# Fitting an antibody to a charged surface on an XRE regulator

This site on a bacterial XRE-family transcriptional regulator mixes exposed hydrophobic side chains with arginines and glutamates. A binder has to cover the greasy surface without burying those charges unpaired or crowding them with like charges. Our binder is an antibody Fv.

Target: MNKAVQPARSVRWQASHISEARNRVGLPQADFAALLGVSVRTLQDWEQGRRNPSGAAQTLLRVAMLYPETLRDLTSQDATA

Starting design: VH: QVQLQQSGPRLVRPSQTLSLTCAISGDSVSSSSAIWNWIRQSPSRGLEWLGYTLYSSSWLNDYAVSVKSRITVNPDTSRNQFTLQLNSVTPEDTALYYCARFGIRGAEDYWGQGTLVTVSS VL: QSALTQPASVSGSPGQSITISCTGTSSDIGGFGLVSWYQQHPDKAPKVLLYYVSKRASGVSSRFSGSKSGNTASLTISGLQAEDQADYHCSSLGGVFDWVFGGGTKLTVL

Co-folded model of the target and the binder:
């Protein structure tokens, strides 16, 4: 007998919040997608609300919203090392 | 020295709209470091986050799923305040309502004094 | 129904240490969830004690400490004092800026 399974709370990401995370870091879509480890098409889908972010990308999006300078510093160090 | 002063009715009839105002001093509602929230508290539900407004490069909003179809949180930059509108209230919306400023990175939360709203005929 | 689970009540004697638990999921506390703890005395607004799991807010005694492991965050109050008698709430980020709260714990100091 299956018991009702209470669904886990899912993280909800609005398209506007994803675009704002990218704007805070200051990267174009291609570079931001690379930072997140996803394709540009995937990021475009997220920013248009067609798909929801998953996995490690959710964590990186939170960091982008809260600490965009940290992500900018990391990409600068990778570029200029 | 951020202070939040709440105002609004304490009694609302079922099916009407609950409207509350939170006036801000010591900060701007358009501050990029602040998130402006409404939270309510009742014996049956405890603290319940309802929604926020926040300014970044644009105004961003989000609302709790439980109230999303009935709620609006609006900033008013000319009066330096933000409002809650909750439509179609029922007695289950009876609660102590708080406005709160949360820092965008945490810390230094500021809460209004609370407004006990009763929804009753 | 609170999104995070706290015990309804906890009690202790002056001078003891007590711990209040707050259990969520991998989507909030267990993930990148930023955990906060609030103290609320009767007829007062909640007051933040801890944020980022373990960082004390300005002016908060070092008797208050926080940690998390897996999906459970903990508030520990050492050297319990009569004025610590209050309700304690946990919260976590569940999304970008949306918060989820625990049901609250009433601490009684015997």

All structures and binding changes here are a computational model's predictions, not observations. Numbering runs sequentially along each chain, without an antibody scheme. Binder residues are labelled heavy-chain or light-chain, and the others belong to the target.

Initially, CDR-H2 meets the target helix carrying H17, E20 and R24, while CDR-H3 reaches L66, Y67 and E69. CDR-L3 lies against R9, W13, M65 and L66. Each trial edits the best design so far, called the parent.

## CDR-H2 and the flanking light-chain loops

Trial 1 is heavy-chain S57->T + light-chain G94->Y, and the variant is predicted to roughly match the parent as a binder. Threonine keeps the hydrogen bond to target E20 and adds packing and a backbone bond there. Tyrosine trades glycine's backbone bond with R62 for contact with R9 and V11 and a bond to the S10 backbone. The added contacts bring no clear gain, so neither edit is kept.

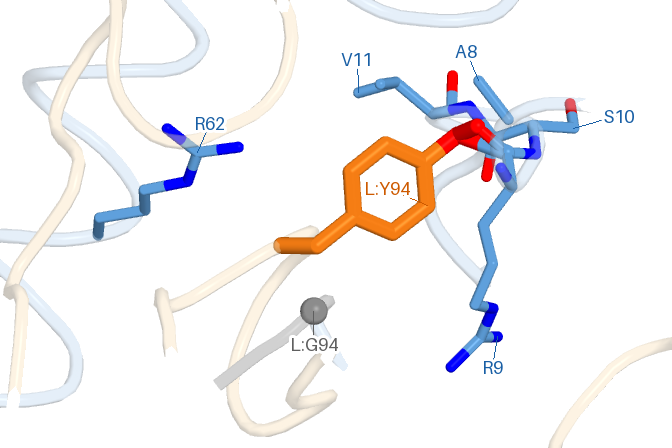
Light-chain G94->Y, with the old residue in gray, the new in orange, and target R9, S10, V11 and R62 in blue. Here and below, any dashes link polar atoms that lie close in one sampled model; the text goes by what most predictions agree on, which may be fewer bonds.

Once heavy-chain S56->E is made in trial 2, the modelled interaction is severely undermined. The parent's serine hydrogen-bonds to both E20 and R24, whereas the variant cannot be placed reliably. Glutamate might pair with R24, but it probably puts its charge too near E20.

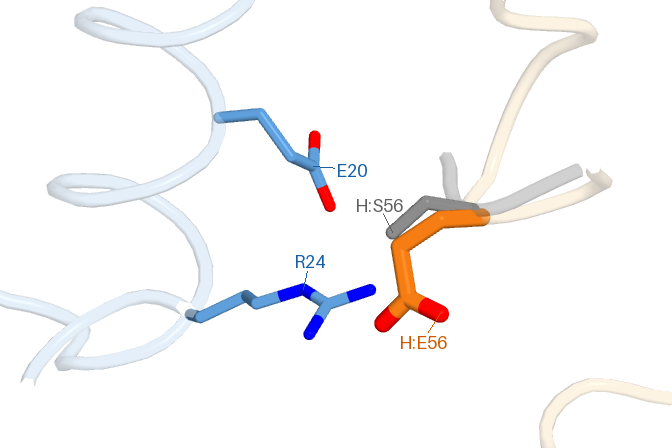
Heavy-chain S56->E, laid onto the parent's pose beside target E20 and R24.

With heavy-chain S56->H in place in trial 3, predicted binding falls. Again there is no dependable structure to inspect. Histidine is not acidic, which suggests a further constraint: a rigid polar ring may be unable to reproduce the small hydroxyl's bonds to E20 and R24.

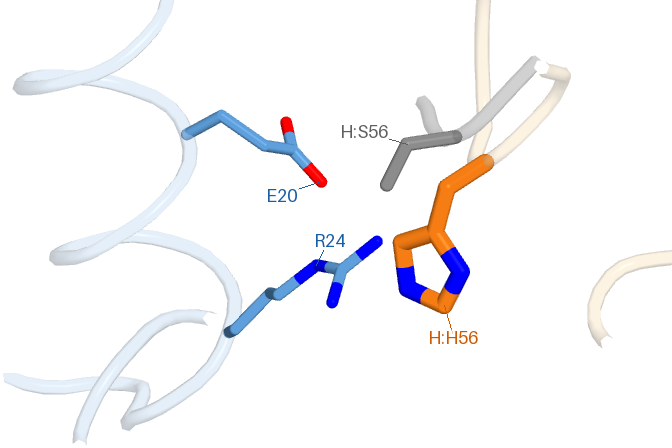
Heavy-chain S56->H, superimposed on the parent's pose with target E20 and R24.

Trial 4 introduces light-chain Y52->R + light-chain V100->L, and the result is expected to outperform the parent. Arginine hydrogen-bonds to target Y67 as tyrosine did, and leucine rests against R9 as valine did. These unchanged partners do not explain the gain or reveal which edit supplies it. Both edits pass into the new parent.

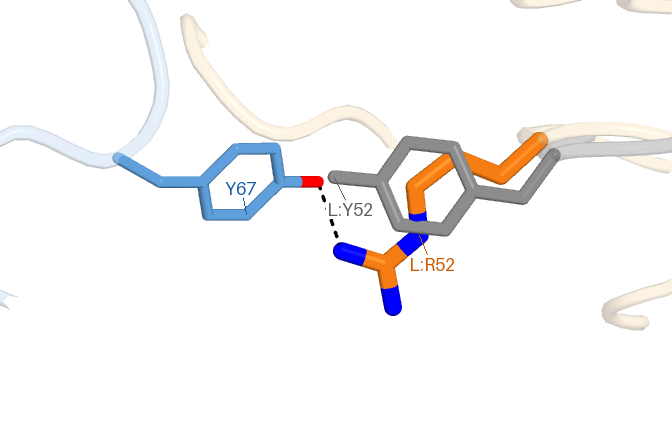
Light-chain Y52->R next to target Y67.

Once heavy-chain L60->W + heavy-chain N61->R + light-chain D28->Y are made in trial 5, the computed interaction is greatly weakened. In the parent, the leucine lies across S16, H17 and E20, the asparagine makes a backbone bond with Q14, and the aspartate has no consistent partner. No convincing complex emerges. Tryptophan may be too bulky against the helix, though the edits cannot be separated.

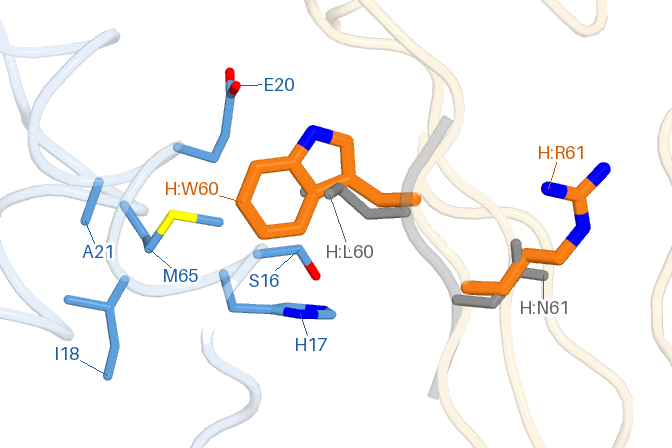
Heavy-chain L60->W + heavy-chain N61->R, overlaid on the parent's pose near target S16, H17 and E20.

## The L66 patch and the interface margins

With heavy-chain R105->N + light-chain R52->F + light-chain G94->Y in trial 6, predicted binding falls steeply. The heavy-chain arginine had engaged E69, Y67 and the L66 backbone, the light-chain arginine had bonded to Y67, and the glycine had only grazed the target. The variant's placement is uncertain. Asparagine cannot form the E69 salt bridge, nor phenylalanine the Y67 hydrogen bond, so the combined loss may matter.

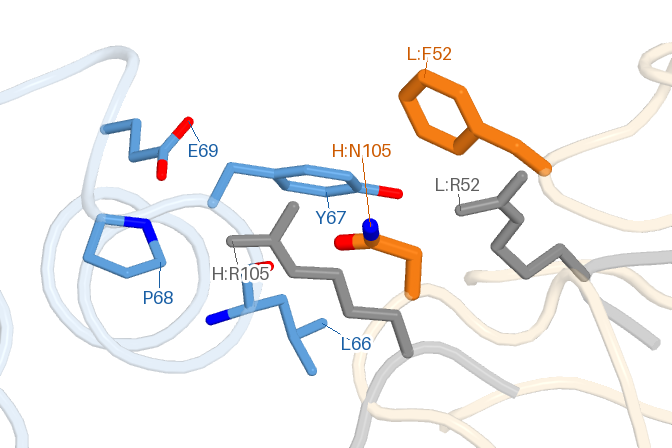
Heavy-chain R105->N + light-chain R52->F beside target L66, Y67, P68 and E69.

In trial 7, heavy-chain S58->N + light-chain L93->Q gives a design computed to bind about as well as the parent. Asparagine skims E20 as serine did, while glutamine just reaches R9 and R62, where leucine had no stable contact. The pose shifts, bringing heavy-chain V65 against S10 and giving light-chain S92 a backbone bond with R9. The parent stays.

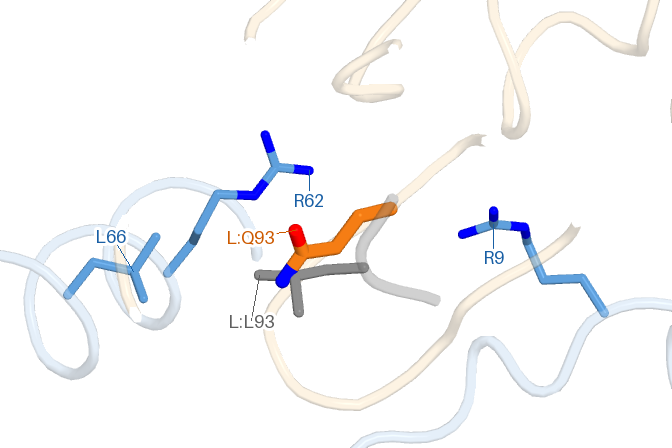
Light-chain L93->Q among target R9, R62 and L66.

Once heavy-chain I35->F is made in trial 8, the predicted interaction is strengthened. Neither side chain at this CDR-H1 position holds a contact with the target, so the effect is presumably indirect, perhaps through loop packing. Elsewhere, heavy-chain S57 gains a hydrogen bond to N23, light-chain G94 gains a backbone bond with R62, and light-chain V96 exchanges contact with H17 for V11. The phenylalanine is carried forward.

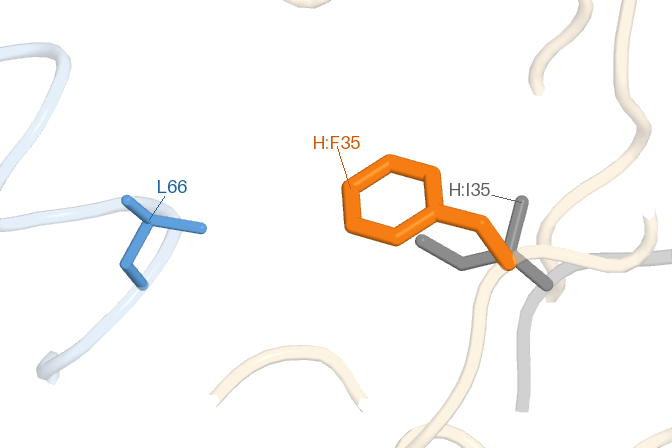
Heavy-chain I35->F shown with target L66.

With heavy-chain L54->F + heavy-chain L60->I + heavy-chain R105->T in trial 9, modelled binding stays about level. Phenylalanine only brushes R24, like the leucine before it, and isoleucine keeps H17 and E20 but lets go of S16. Threonine lies against Y67 in place of arginine's salt bridge to E69, so that bridge appears dispensable in this combination. None of these edits is retained.

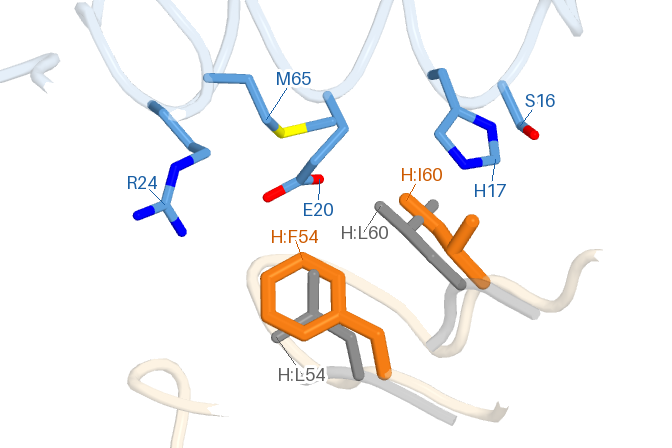
Heavy-chain L60->I + heavy-chain L54->F along target S16, H17, E20 and R24.

## CDR-L3 and the E20 helix

Trial 10 pairs heavy-chain S56->R + light-chain G95->E, and the parent is predicted to remain by far the better binder. The serine had bridged E20 and R24, and the glycine had lightly touched W13 and R62. The variant has no reliable pose. Arginine could be repelled by R24, or glutamate could crowd a turn suited to glycine.

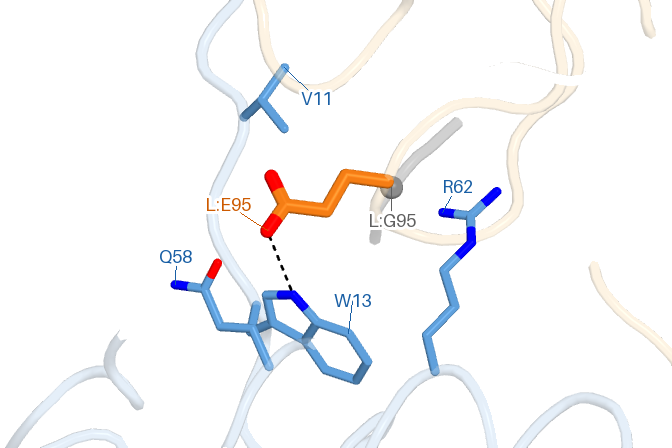
Light-chain G95->E near target V11, W13, Q58 and R62.

Once heavy-chain Y52->T + heavy-chain S57->N are made in trial 11, the modelled interaction is badly undermined. The shorter threonine loses tyrosine's hydrogen bond to H17, and asparagine merely grazes E20 and N23, to which serine had bonded. Packing on S16, V11 and R12 also disappears, although light-chain S27 gains a backbone bond with R62. The CDR-H2 hydrogen bonds therefore seem important as a group.

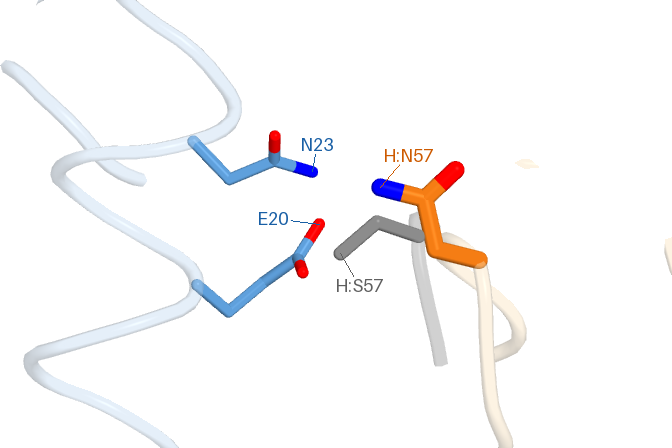
Heavy-chain S57->N facing target E20 and N23.

With heavy-chain L60->S + light-chain G94->W + light-chain F97->H in trial 12, computed binding drops sharply. In the parent, the leucine covers S16, H17 and E20, the glycine bonds to R62, and the phenylalanine nestles among W13, H17, R62, M65 and L66. The new contacts cannot be trusted, but making two well-packed hydrophobic residues polar is a plausible cause, and the tryptophan may contribute.

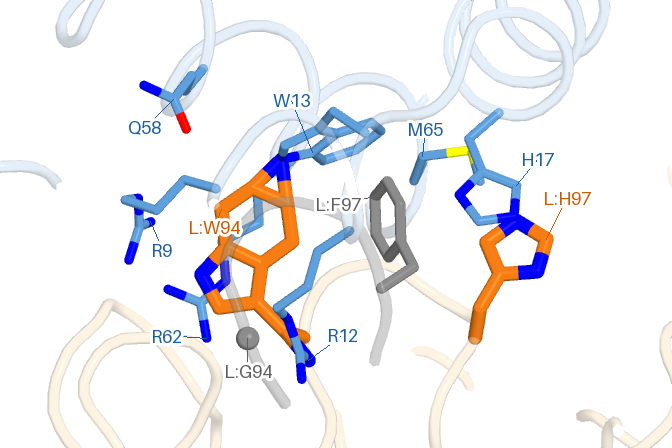
Light-chain F97->H + light-chain G94->W with target R9, W13, H17, R62 and M65.

In trial 13, heavy-chain I104->E + light-chain G94->H + light-chain V96->W leaves the parent as the better predicted binder. Glutamate turns a marginal contact into a salt bridge with R24, and histidine leans on R9 instead of bonding to R62. Tryptophan spreads over W13, H17, L61, R62 and M65, where valine covered V11, R12 and W13.

The neighbours may pay for this. Light-chain F97 loses W13 and H17, and light-chain L93 loses its backbone bond with R62. Target R12 gains bonds to heavy-chain D62 and heavy-chain Y63 but also approaches the like charge of heavy-chain K68.

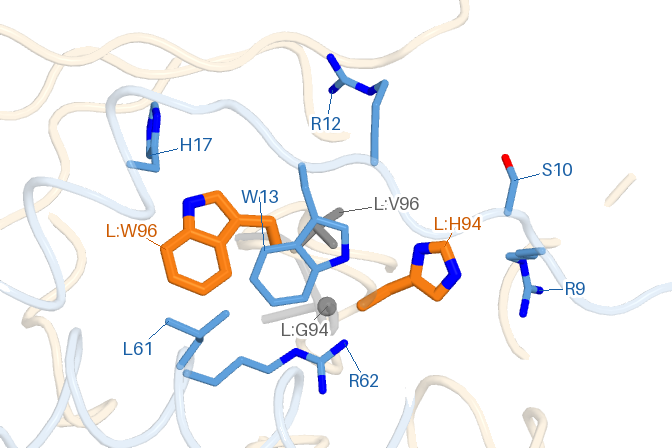
Light-chain V96->W + light-chain G94->H against target R9, W13, H17, L61 and R62.

## Around R62 and Y67, and across to CDR-H2

Once light-chain F32->Q + light-chain R52->N + light-chain G94->I are made in trial 14, the predicted interaction is weakened. Glutamine keeps the backbone bond with R62 and adds a hydrogen bond and packing at T59, but gives up phenylalanine's packing on R62. Asparagine loses a faint contact with Y67, and isoleucine loses glycine's bond to R62. Light-chain V96 also leaves V11 and R12, and light-chain D98 loses its salt bridge to R9, suggesting that CDR-L3 has loosened.

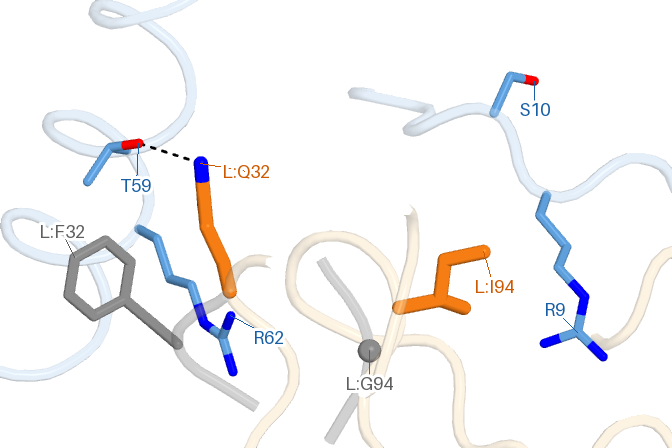
Light-chain F32->Q + light-chain G94->I beside target R9, S10, T59 and R62.

With heavy-chain G106->A + heavy-chain E108->K + light-chain R52->Y in trial 15, expected binding falls. The restored tyrosine hydrogen-bonds to Y67, which arginine now only brushes, but light-chain F97 loses H17. Neither heavy-chain position has a lasting target contact before or after, so the contacts explain little.

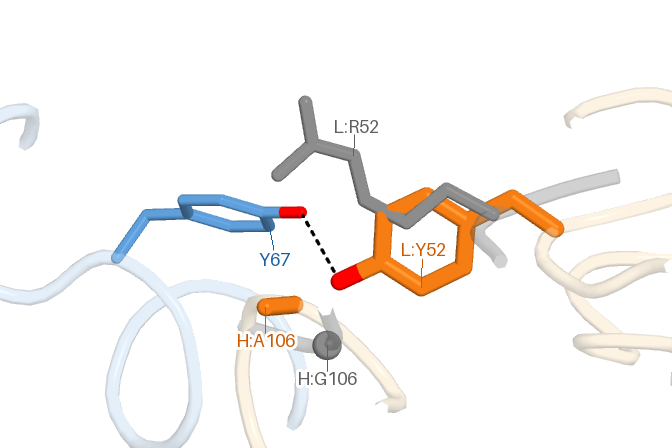
Light-chain R52->Y + heavy-chain G106->A shown with target Y67.

Trial 16 makes light-chain G94->K alone, and the parent is predicted to be much the better binder. Lysine gives up the backbone bond with R62 and hardly reaches R9 or R62. Light-chain V96 loses R12, light-chain F97 loses R62, and the salt bridge from light-chain D98 to R9 breaks. Since tyrosine was tolerated here in trial 1, positive charge between two arginines is a likelier problem than size alone.

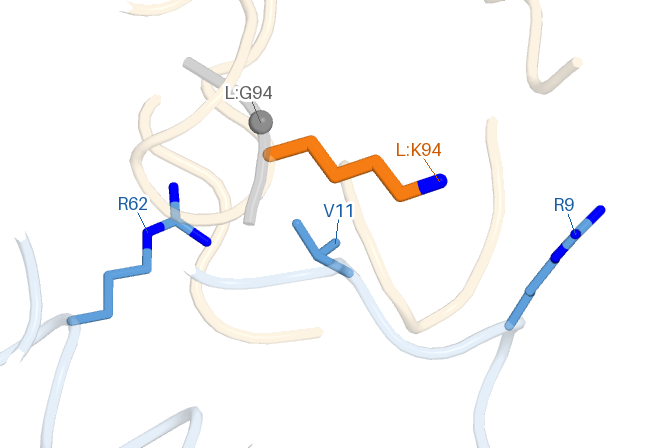
Light-chain G94->K near target R9, V11 and R62.

Once heavy-chain S33->Y + heavy-chain S56->L + light-chain F32->L are made in trial 17, the modelled interaction is strengthened. The tyrosine, like the serine it replaces, has no regular target partner. The heavy-chain leucine gives up serine's hydrogen bonds and packs against E20, R24 and M65, plausibly using the aliphatic stems of the charged residues. The light-chain leucine lies on T59 and R62 without phenylalanine's backbone bond.

Heavy-chain S58 gains a hydrogen bond to E20 and light-chain G95 a backbone bond with W13, while heavy-chain S57 loses N23 and light-chain F97 loses R62. All three edits are kept, though none can be credited alone.

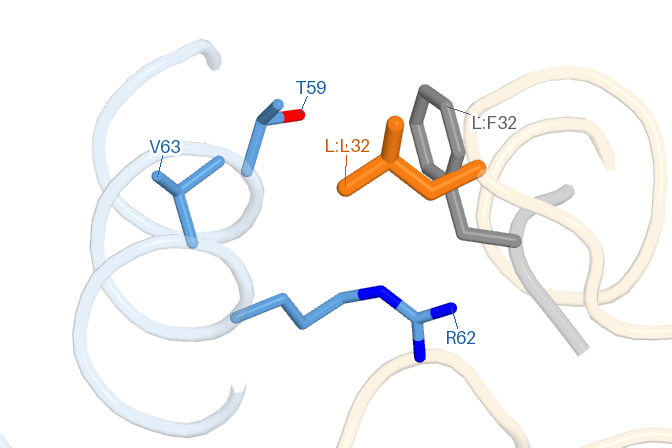
Light-chain F32->L beside target T59, R62 and V63.

## The whole interface

The best design is that of trial 17, which carries heavy-chain S33->Y + I35->F + S56->L and light-chain F32->L + Y52->R + V100->L. It is predicted to bind far better than the start, with moderate confidence in the modelled interface.

Final design: VH: QVQLQQSGPRLVRPSQTLSLTCAISGDSVSSSYAFWNWIRQSPSRGLEWLGYTLYLSSWLNDYAVSVKSRITVNPDTSRNQFTLQLNSVTPEDTALYYCARFGIRGAEDYWGQGTLVTVSS VL: QSALTQPASVSGSPGQSITISCTGTSSDIGGLGLVSWYQQHPDKAPKVLLYRVSKRASGVSSRFSGSKSGNTASLTISGLQAEDQADYHCSSLGGVFDWLFGGGTKLTVL

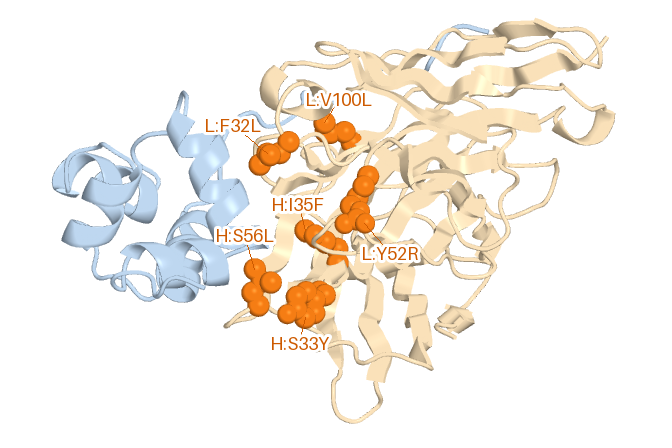
The final complex, with the target pale blue, the binder pale orange and the side chains that differ from the start as orange spheres.

Along the H17 and E20 helix, the predictions favor neutral hydrogen-bonding groups at heavy-chain Y52, S57 and S58, alongside aliphatic packing at heavy-chain 56 and 60. Heavy-chain 56 accommodates serine or leucine, whereas designs with glutamate, histidine or arginine there all fare worse.

Over W13, M65 and L66, they favor the hydrophobic pair of light-chain V96 and F97, with light-chain L32 against R62 and light-chain D28, D98 and L100 surrounding R9. Glycine is the safest choice at light-chain 94 and 95, and lysine at light-chain 94 is one to avoid. Heavy-chain R105 pairs with E69 but appears replaceable, while heavy-chain F35 helps without a direct contact. Overall, the predictions favor preserving the CDR-H2 hydrogen bonds and the CDR-L3 packing, and avoiding added bulk or charge that displaces either.